Nanobody substitutions against a Dolosicoccus paucivorans methyltransferase

The target is methylated-DNA--[protein]-cysteine S-methyltransferase from Dolosicoccus paucivorans.

Target sequence: MDRLYYETFNSPIGALYAVASHTHLYYLQPVEYSEDALYIQKLQRYQGEIRQQTTPLFLTLQRQLDDYFQQKRQRFSIPLKGVGTDFQRQVWHALTHVEYGQRSSYKQIAQQVGRPKAYQAVGSAIGKKPILILQPCHRILPLNGTLSGFSAGVQRKEYLLTLESII

Starting nanobody (VHH), numbered sequentially along the chain: QVQLVESGGGLVQAGGSLRLSCAASGFTSGPYVTHWYRQAPGKEREWVAAINSGGNVIHYADSVKGRFTISRDNAKNTVYLQMNSLKPEDTAVYYCNVRVLLGGAGISSYWGQGTQVTVSA

Modelled complex:
């Protein structure tokens, strides 16, 4: 198993906390949510201590995030790895197929994972996705179009949707 | 302060065409998105189309897909809405809206005064 490192990035939506191995990104959330000890503790149990280090993956991530926020990049090339149940990982993988500038729904994600009636379970899994932006849960909107139900906050969801021309 | 001026509205018969323009001034270049909205008498404002500052991300409401085309000319800082195959239900005041993306997850929203489009049967 590869050792995990962390780094903090400045961004237009605030400081972001990232956790990655040399090869895969595991976590990306606002710094204040990295105090969610449950998921970070899970990563530490799986991979051991997470230490601060600037790595080539983090330099690439920083460049891609900068380009994304400047509307110069629509897709990321960084390999992702989520620690979770099989169902959670299936949902998080399905999120990566919702393209930049498109919206989707819990129903559509449920259909993509082969559980067309599992709306609440899909919503719960989406709310627990570990990697903001690159697992694009902000592109998932309820049928009435409200901006509720985003783990990183409604203001950040509105920002990302506006950035991508969805709203 | 950002200022948006719509133009190109008017009276046209069903099946006809109009081209709307939204000229923007008073802001620096950076990430932003331009939208067209419309509002018919007695109805809620309705989203029509969107284009980002690079012109490479474009979206349309289902009611106008295939008939309307949004485009931009960055040298003139102007966004266009080409409206073809117009129907009486397209009758509305059309508004240009620009949303500028700022730090701290901030968004500043600017509206033009609107331009009337009337489609007669």

All structures and outcomes here are computed predictions, with no measured affinities behind them.

N52M, in CDR2, was inferior to the starting sequence by the score. Asn52 had only grazed the target's Gln71 and Ser165, whereas methionine packed against target Gln71, Tyr100 and Glu164. However, the backbone of binder Tyr32 lost its hydrogen bond to Gln71, so the added bulk may have come at the expense of a more useful polar contact.

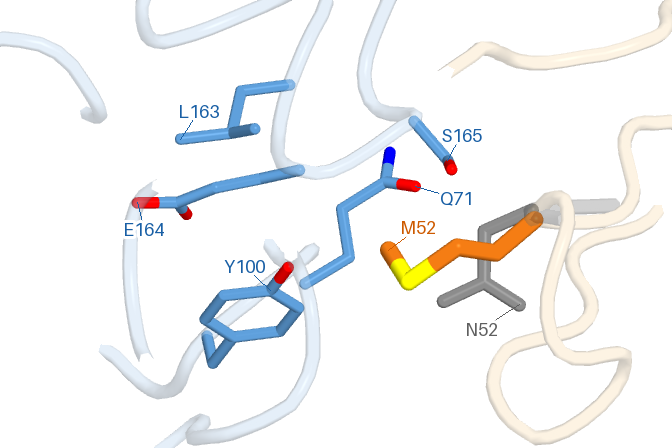
N52M with target Gln71, Tyr100, Leu163, Glu164 and Ser165, showing the old side chain in gray, the new one in orange and target residues in blue. Each close-up shows one of several predicted models, with close polar atoms joined by dashes; only those that persist from model to model count as bonds in the text.

The pair N52A and G103K also gave an inferior score. Ala52 brushed target Gln71 and Ser165 as asparagine had, and Lys103 in CDR3 stayed as marginal to target Pro12 as glycine. These contacts do not explain the decline, and either substitution could have caused it.

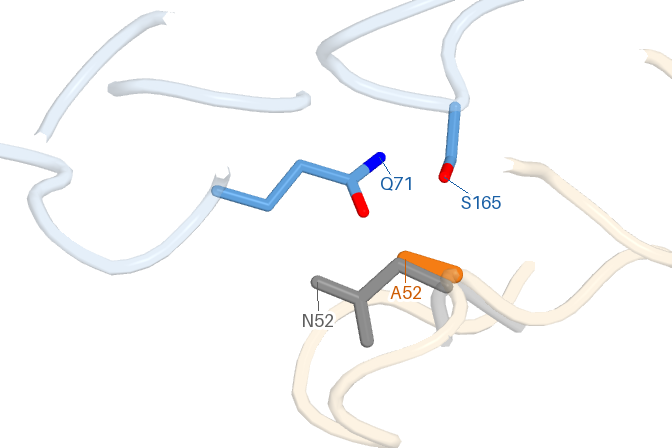
N52A beside target Gln71 and Ser165.

Y32T with A105L scored about level with the parent sequence. In CDR1, Thr32 kept the hydrogen bond to target Gln71, which comes from the binder's backbone and need not depend on a ring. In CDR3, Leu105 retained alanine's backbone bond to target Pro12 and its packing on Ile13, Gln155 and Tyr159, and also reached Arg156. The backbone bonds from binder positions 104 and 105 to Gln155 disappeared, perhaps offsetting the extra packing.

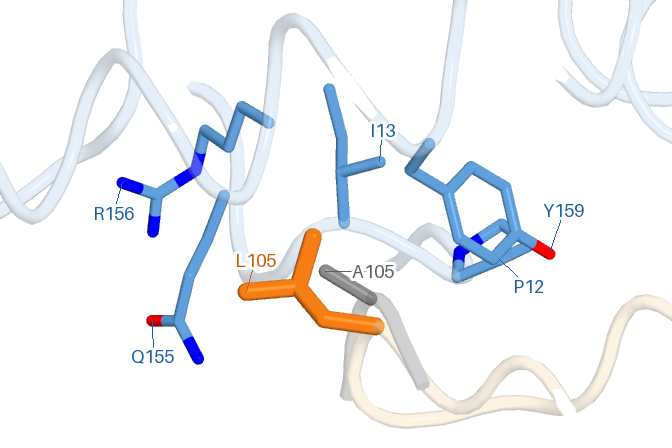
A105L among target Pro12, Ile13, Gln155, Arg156 and Tyr159.

L102I made no real difference to the score. Both residues hydrogen bonded to target Tyr159 through the CDR3 backbone, an interaction that moving a side-chain branch left intact.

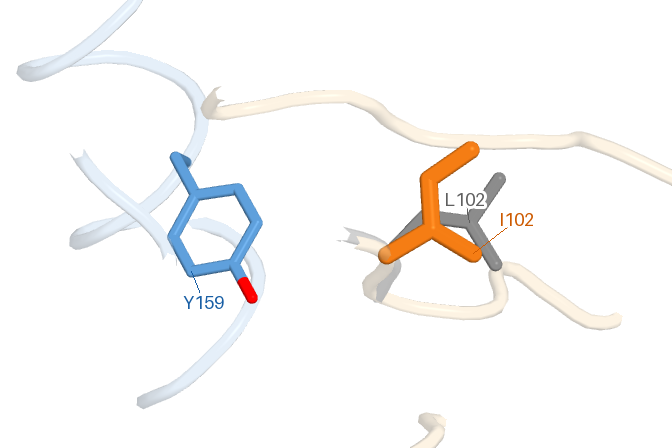
L102I next to target Tyr159.

With P31S, the score was far inferior. Pro31 in CDR1 had packed against target Gln71, and the serine variant could not be placed on the target with confidence. Proline supplies a nonpolar surface and restricts the backbone, so either the packing or the loop's shape may have suffered.

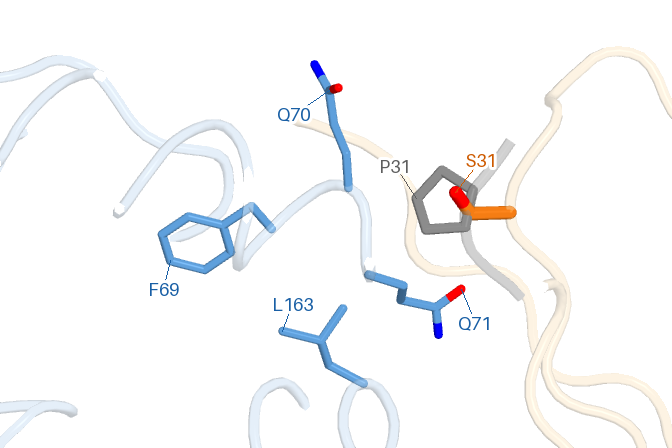
P31S laid onto the earlier design's pose, with target Phe69, Gln70, Gln71 and Leu163.

G106S left the score essentially unchanged. Like glycine, serine at this CDR3 position only skimmed target Gln155 and Tyr159, and its hydroxyl found no partner on the target.

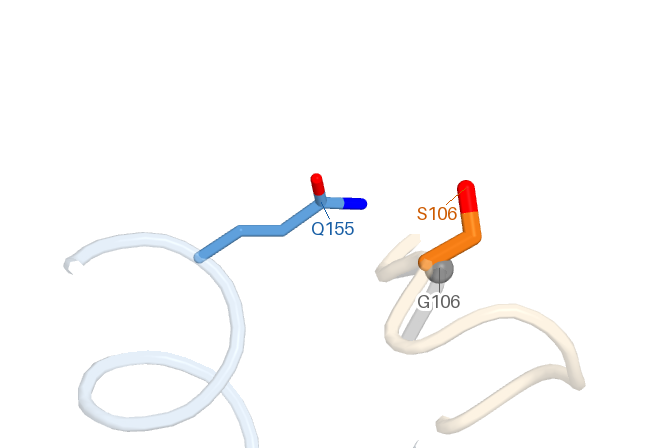
G106S near target Gln155.

Combining V33T and L101P produced a variant far inferior by the score. Val33 in CDR1 had packed on target Ser165, while Leu101 in CDR3 had lain against Tyr159, Thr162 and Leu163 on a target helix. No reliable complex emerged afterward. Threonine makes a nonpolar contact more polar, and proline both shortens the side chain and constrains the loop. Either could be disruptive, and they were not tested separately.

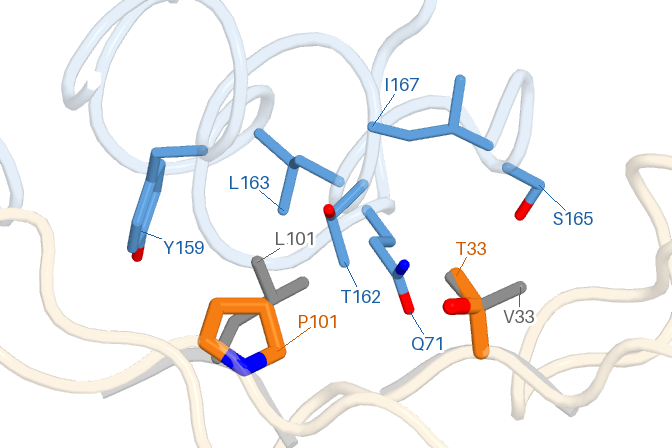
V33T and L101P with target Gln71, Tyr159, Thr162, Leu163, Ser165 and Ile167.

A50L together with A105M was comparable to the parent sequence. In CDR2, Leu50 turned a faint contact with target Ser165 into packing. Binder Val57 also gained packing there, while binder His59 stopped packing on target Gly101 and Ser165. Met105 behaved like the earlier leucine, reaching target Arg156 while the backbone bonds from binder positions 104 and 105 to Gln155 were lost. The variant appeared to trade one set of contacts for another.

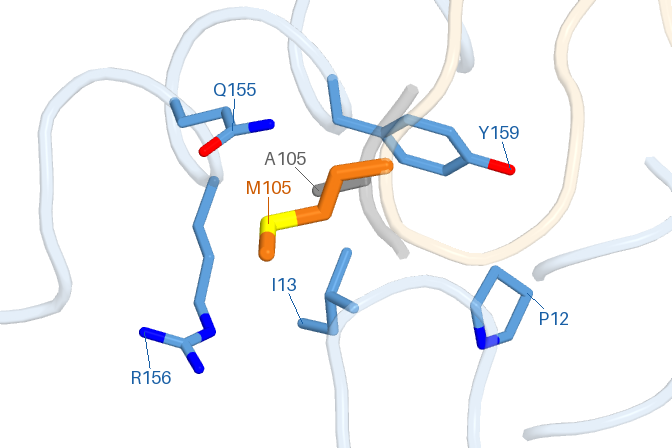
A105M among target Pro12, Ile13, Gln155, Arg156 and Tyr159.

The score barely moved with R99K in CDR3. Lysine preserved arginine's positive charge and its packing on target Thr162, and added contact with target Ile167. Binder Val57 also picked up packing on target Gln74. Either long, basic side chain seemed acceptable here.

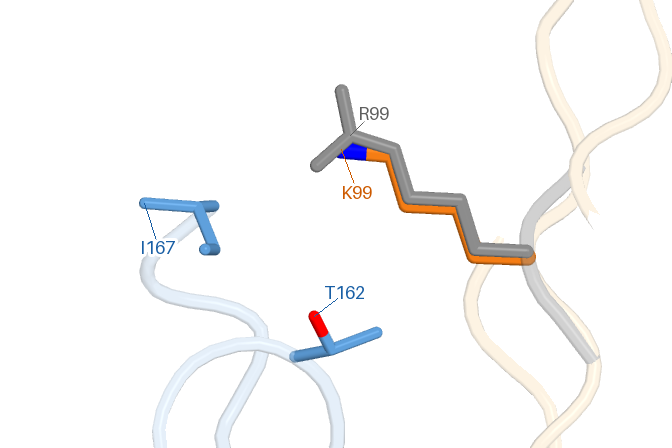
R99K beside target Thr162 and Ile167.

V57K proved far inferior by the score. Val57 in CDR2 had packed against target Tyr100, but with lysine the prediction gave no dependable binding arrangement. A long, charged side chain may be hard to accommodate at this spot, though there was no trustworthy structure to confirm that.

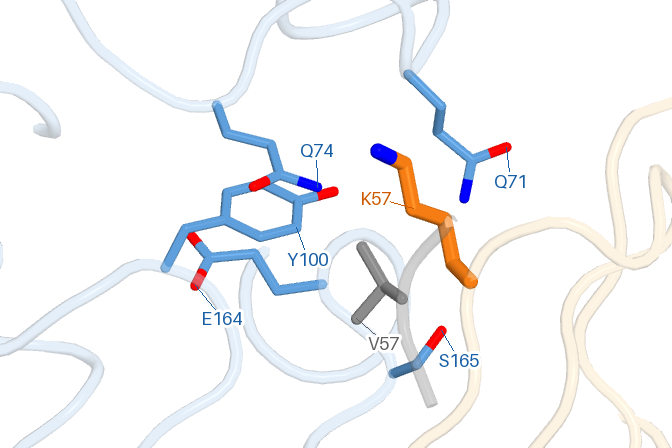
V57K with target Gln71, Gln74, Tyr100, Glu164 and Ser165.

For H35Y in CDR1, the score was about the same as the parent's. Tyrosine kept histidine's hydrogen bond to the backbone of target Ile167 and added packing against that residue. Both polar rings could supply the bond, and the extra surface brought no clear benefit.

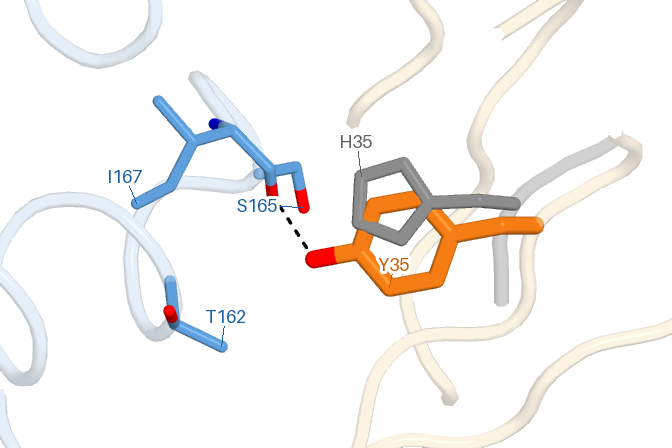
H35Y near target Thr162, Ser165 and Ile167.

V57S was superior by the score and became the parent sequence, the first substitution carried forward. Serine gave up valine's packing on target Tyr100, making only light contact with it and Gln74. Next door, binder Asn56 gained two hydrogen bonds, one to the backbone of target Gln71 and one from its own backbone to target Gln74. Binder His59 lost its bond to the target's Gly101 backbone and its packing on Ser165. A smaller residue probably let CDR2 settle against the target loop carrying Gln71 and Gln74, which would also fit the poor result with lysine.

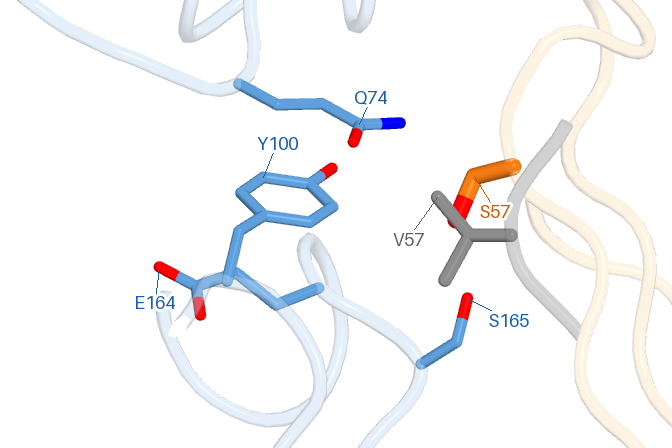
V57S with target Gln74, Tyr100, Glu164 and Ser165.

On this new parent, L102G had no appreciable effect on the score. Even without a side chain, the position kept its backbone hydrogen bond to target Tyr159. Together with the isoleucine variant, this suggested that the backbone does the work here.

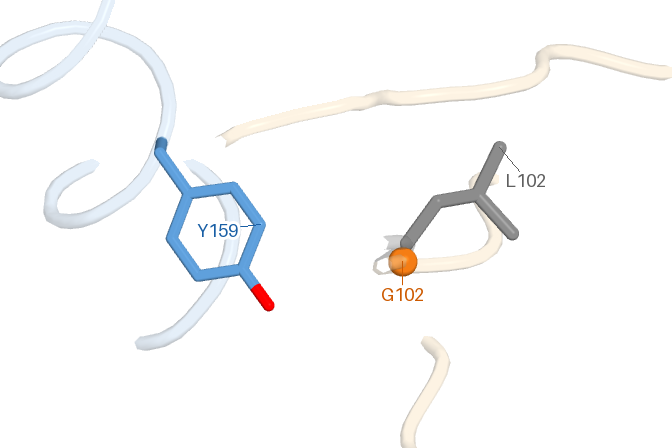
L102G next to target Tyr159.

G104N in CDR3 came out roughly even with the parent sequence. Asparagine maintained both of glycine's backbone hydrogen bonds, to the target's Pro12 backbone and to Gln155, and binder His59 regained packing on target Ser165. The new amide added no bond to the target, and the substitution was not retained on its own.

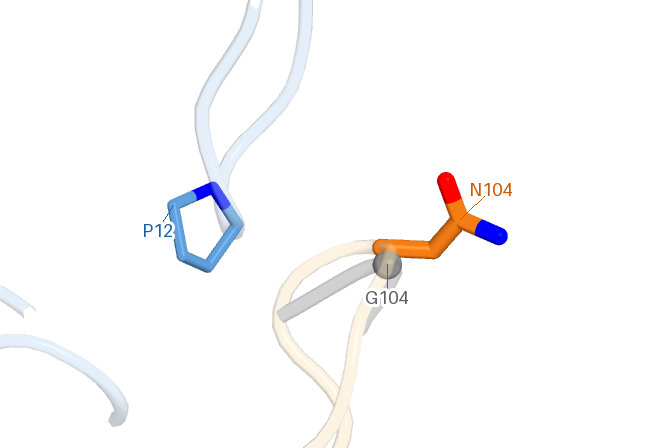
G104N beside target Pro12.

An inferior score followed I107T. Ile107 in CDR3 had covered Glu158, Tyr159 and Thr162 on the target helix, while the smaller threonine reached only the latter two. Binder Ala105 gained packing on target Arg156, but binder Arg99 lost a hydrogen bond it had made in this parent to the target's Ile167 backbone. The helix face likely suits a larger nonpolar residue, which can cover the aromatic ring and the hydrocarbon portion of the glutamate together.

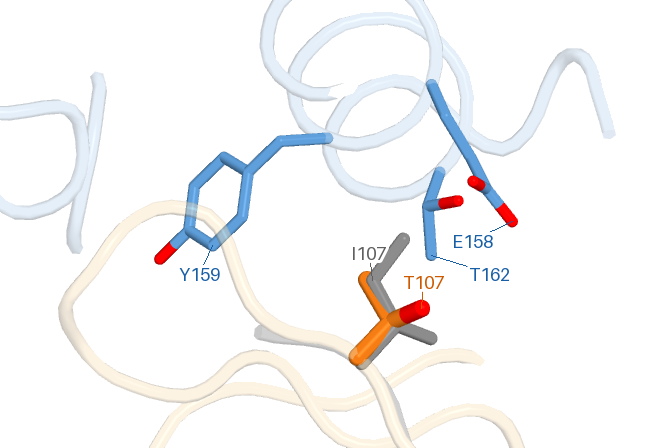
I107T against target Glu158, Tyr159 and Thr162.

A50H was inferior to the parent sequence by the score. Alanine had scarcely met target Ser165, whereas histidine packed against it and hydrogen bonded to its backbone, so the contacts alone do not account for the result. Burying a polar ring may have cost more than the bond returned. Size alone is a less convincing explanation, since leucine had been tolerated here, albeit in a double variant of the earlier parent.

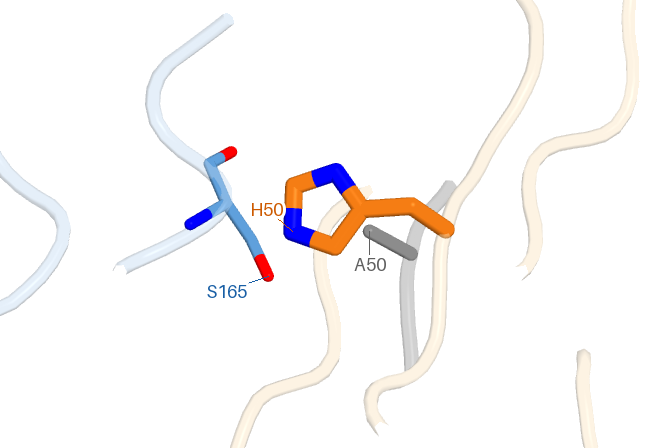
A50H beside target Ser165.

H59R paired with G104N earned a superior score, and both substitutions entered the parent sequence. His59 in CDR2 had been only loosely in touch with target Gly101, Gln102, Glu164 and Ser165. Arginine hydrogen bonded to the backbones of target Gly101, Ser165 and Ile166 and packed on Gly101 and Ile166. Its long reach and multiple hydrogen bond donors suit exposed carbonyls on neighboring loops. Asn104 simply kept the backbone bonds to target Pro12 and Gln155. Because G104N alone had been neutral on the same parent, arginine probably supplied the gain.

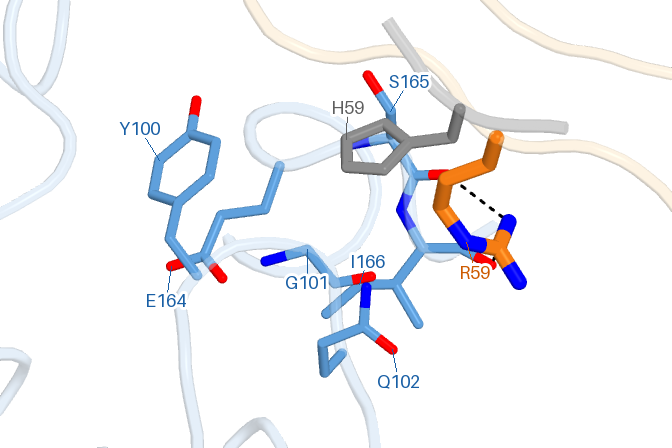
H59R with target Tyr100, Gly101, Gln102, Glu164, Ser165 and Ile166.

G54M, in CDR2, was superior by the score to that updated parent and was kept. Glycine had made no consistent contact with the target, while methionine packed against target Gln71 and Lys72. A flexible nonpolar side chain can lie along the hydrocarbon stretches of such polar residues, and it probably helped by covering surface the binder had left unused.

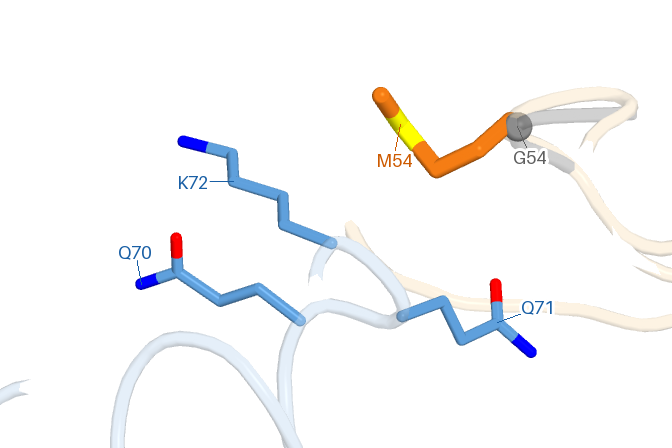
G54M near target Gln70, Gln71 and Lys72.

The best design overall carried G54M, V57S, H59R and G104N. It was far superior to the starting nanobody by the score, and its interface was predicted with confidence.

Final sequence: QVQLVESGGGLVQAGGSLRLSCAASGFTSGPYVTHWYRQAPGKEREWVAAINSMGNSIRYADSVKGRFTISRDNAKNTVYLQMNSLKPEDTAVYYCNVRVLLGNAGISSYWGQGTQVTVSA

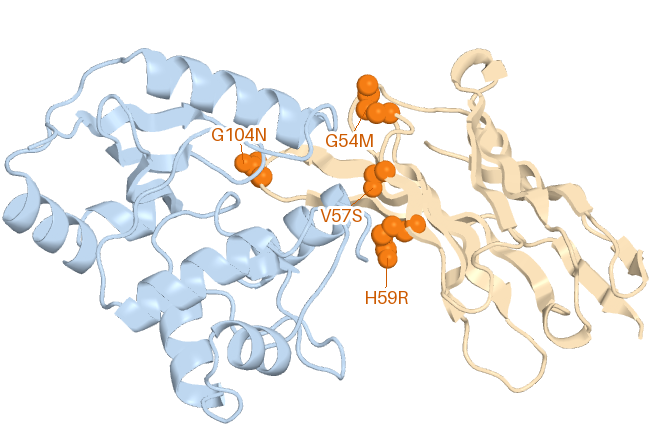
The whole final complex, with the target in pale blue, the binder in pale orange and side chains that differ from the start as orange spheres.

The predictions favor a binder that surrounds target Gln71 with both packing and hydrogen bonds. In the final model, binder Pro31, Asn52 and Met54 packed against it, while Ser53, Asn56 and the Tyr32 backbone supplied the bonds. Asn56 also bonded to target Gln74. This region seems to want proline at 31, asparagine at 52, a flexible nonpolar residue at 54 and a small one at 57.

At the end of the target chain, the predictions favor a long hydrogen bond donor at binder position 59 and a polar ring at 35. Arg59 ended up bonded to the target's Ser165 backbone and packed on Ser165 and Ile166, with binder Val33 also against Ser165 and His35 bonded to the Ile167 backbone. Along the target helix, the favored arrangement has sizable nonpolar residues at binder positions 101 and 107 over Tyr159 and Thr162. A basic residue fits at 99, where arginine formed a salt bridge with target Glu158 in the final model. Binder positions 102, 104 and 105 provided backbone hydrogen bonds and tolerated the side chains tried, although the variants with larger residues at 105 lost bonds to target Gln155.

The predictions argue against serine at binder position 31, lysine at 57, methionine at 52, histidine at 50 and threonine at 107, and against the pairs V33T with L101P and N52A with G103K. Added contact was often not enough to improve a design, and the gains all came with CDR2 substitutions that formed new hydrogen bonds or reached unused target surface.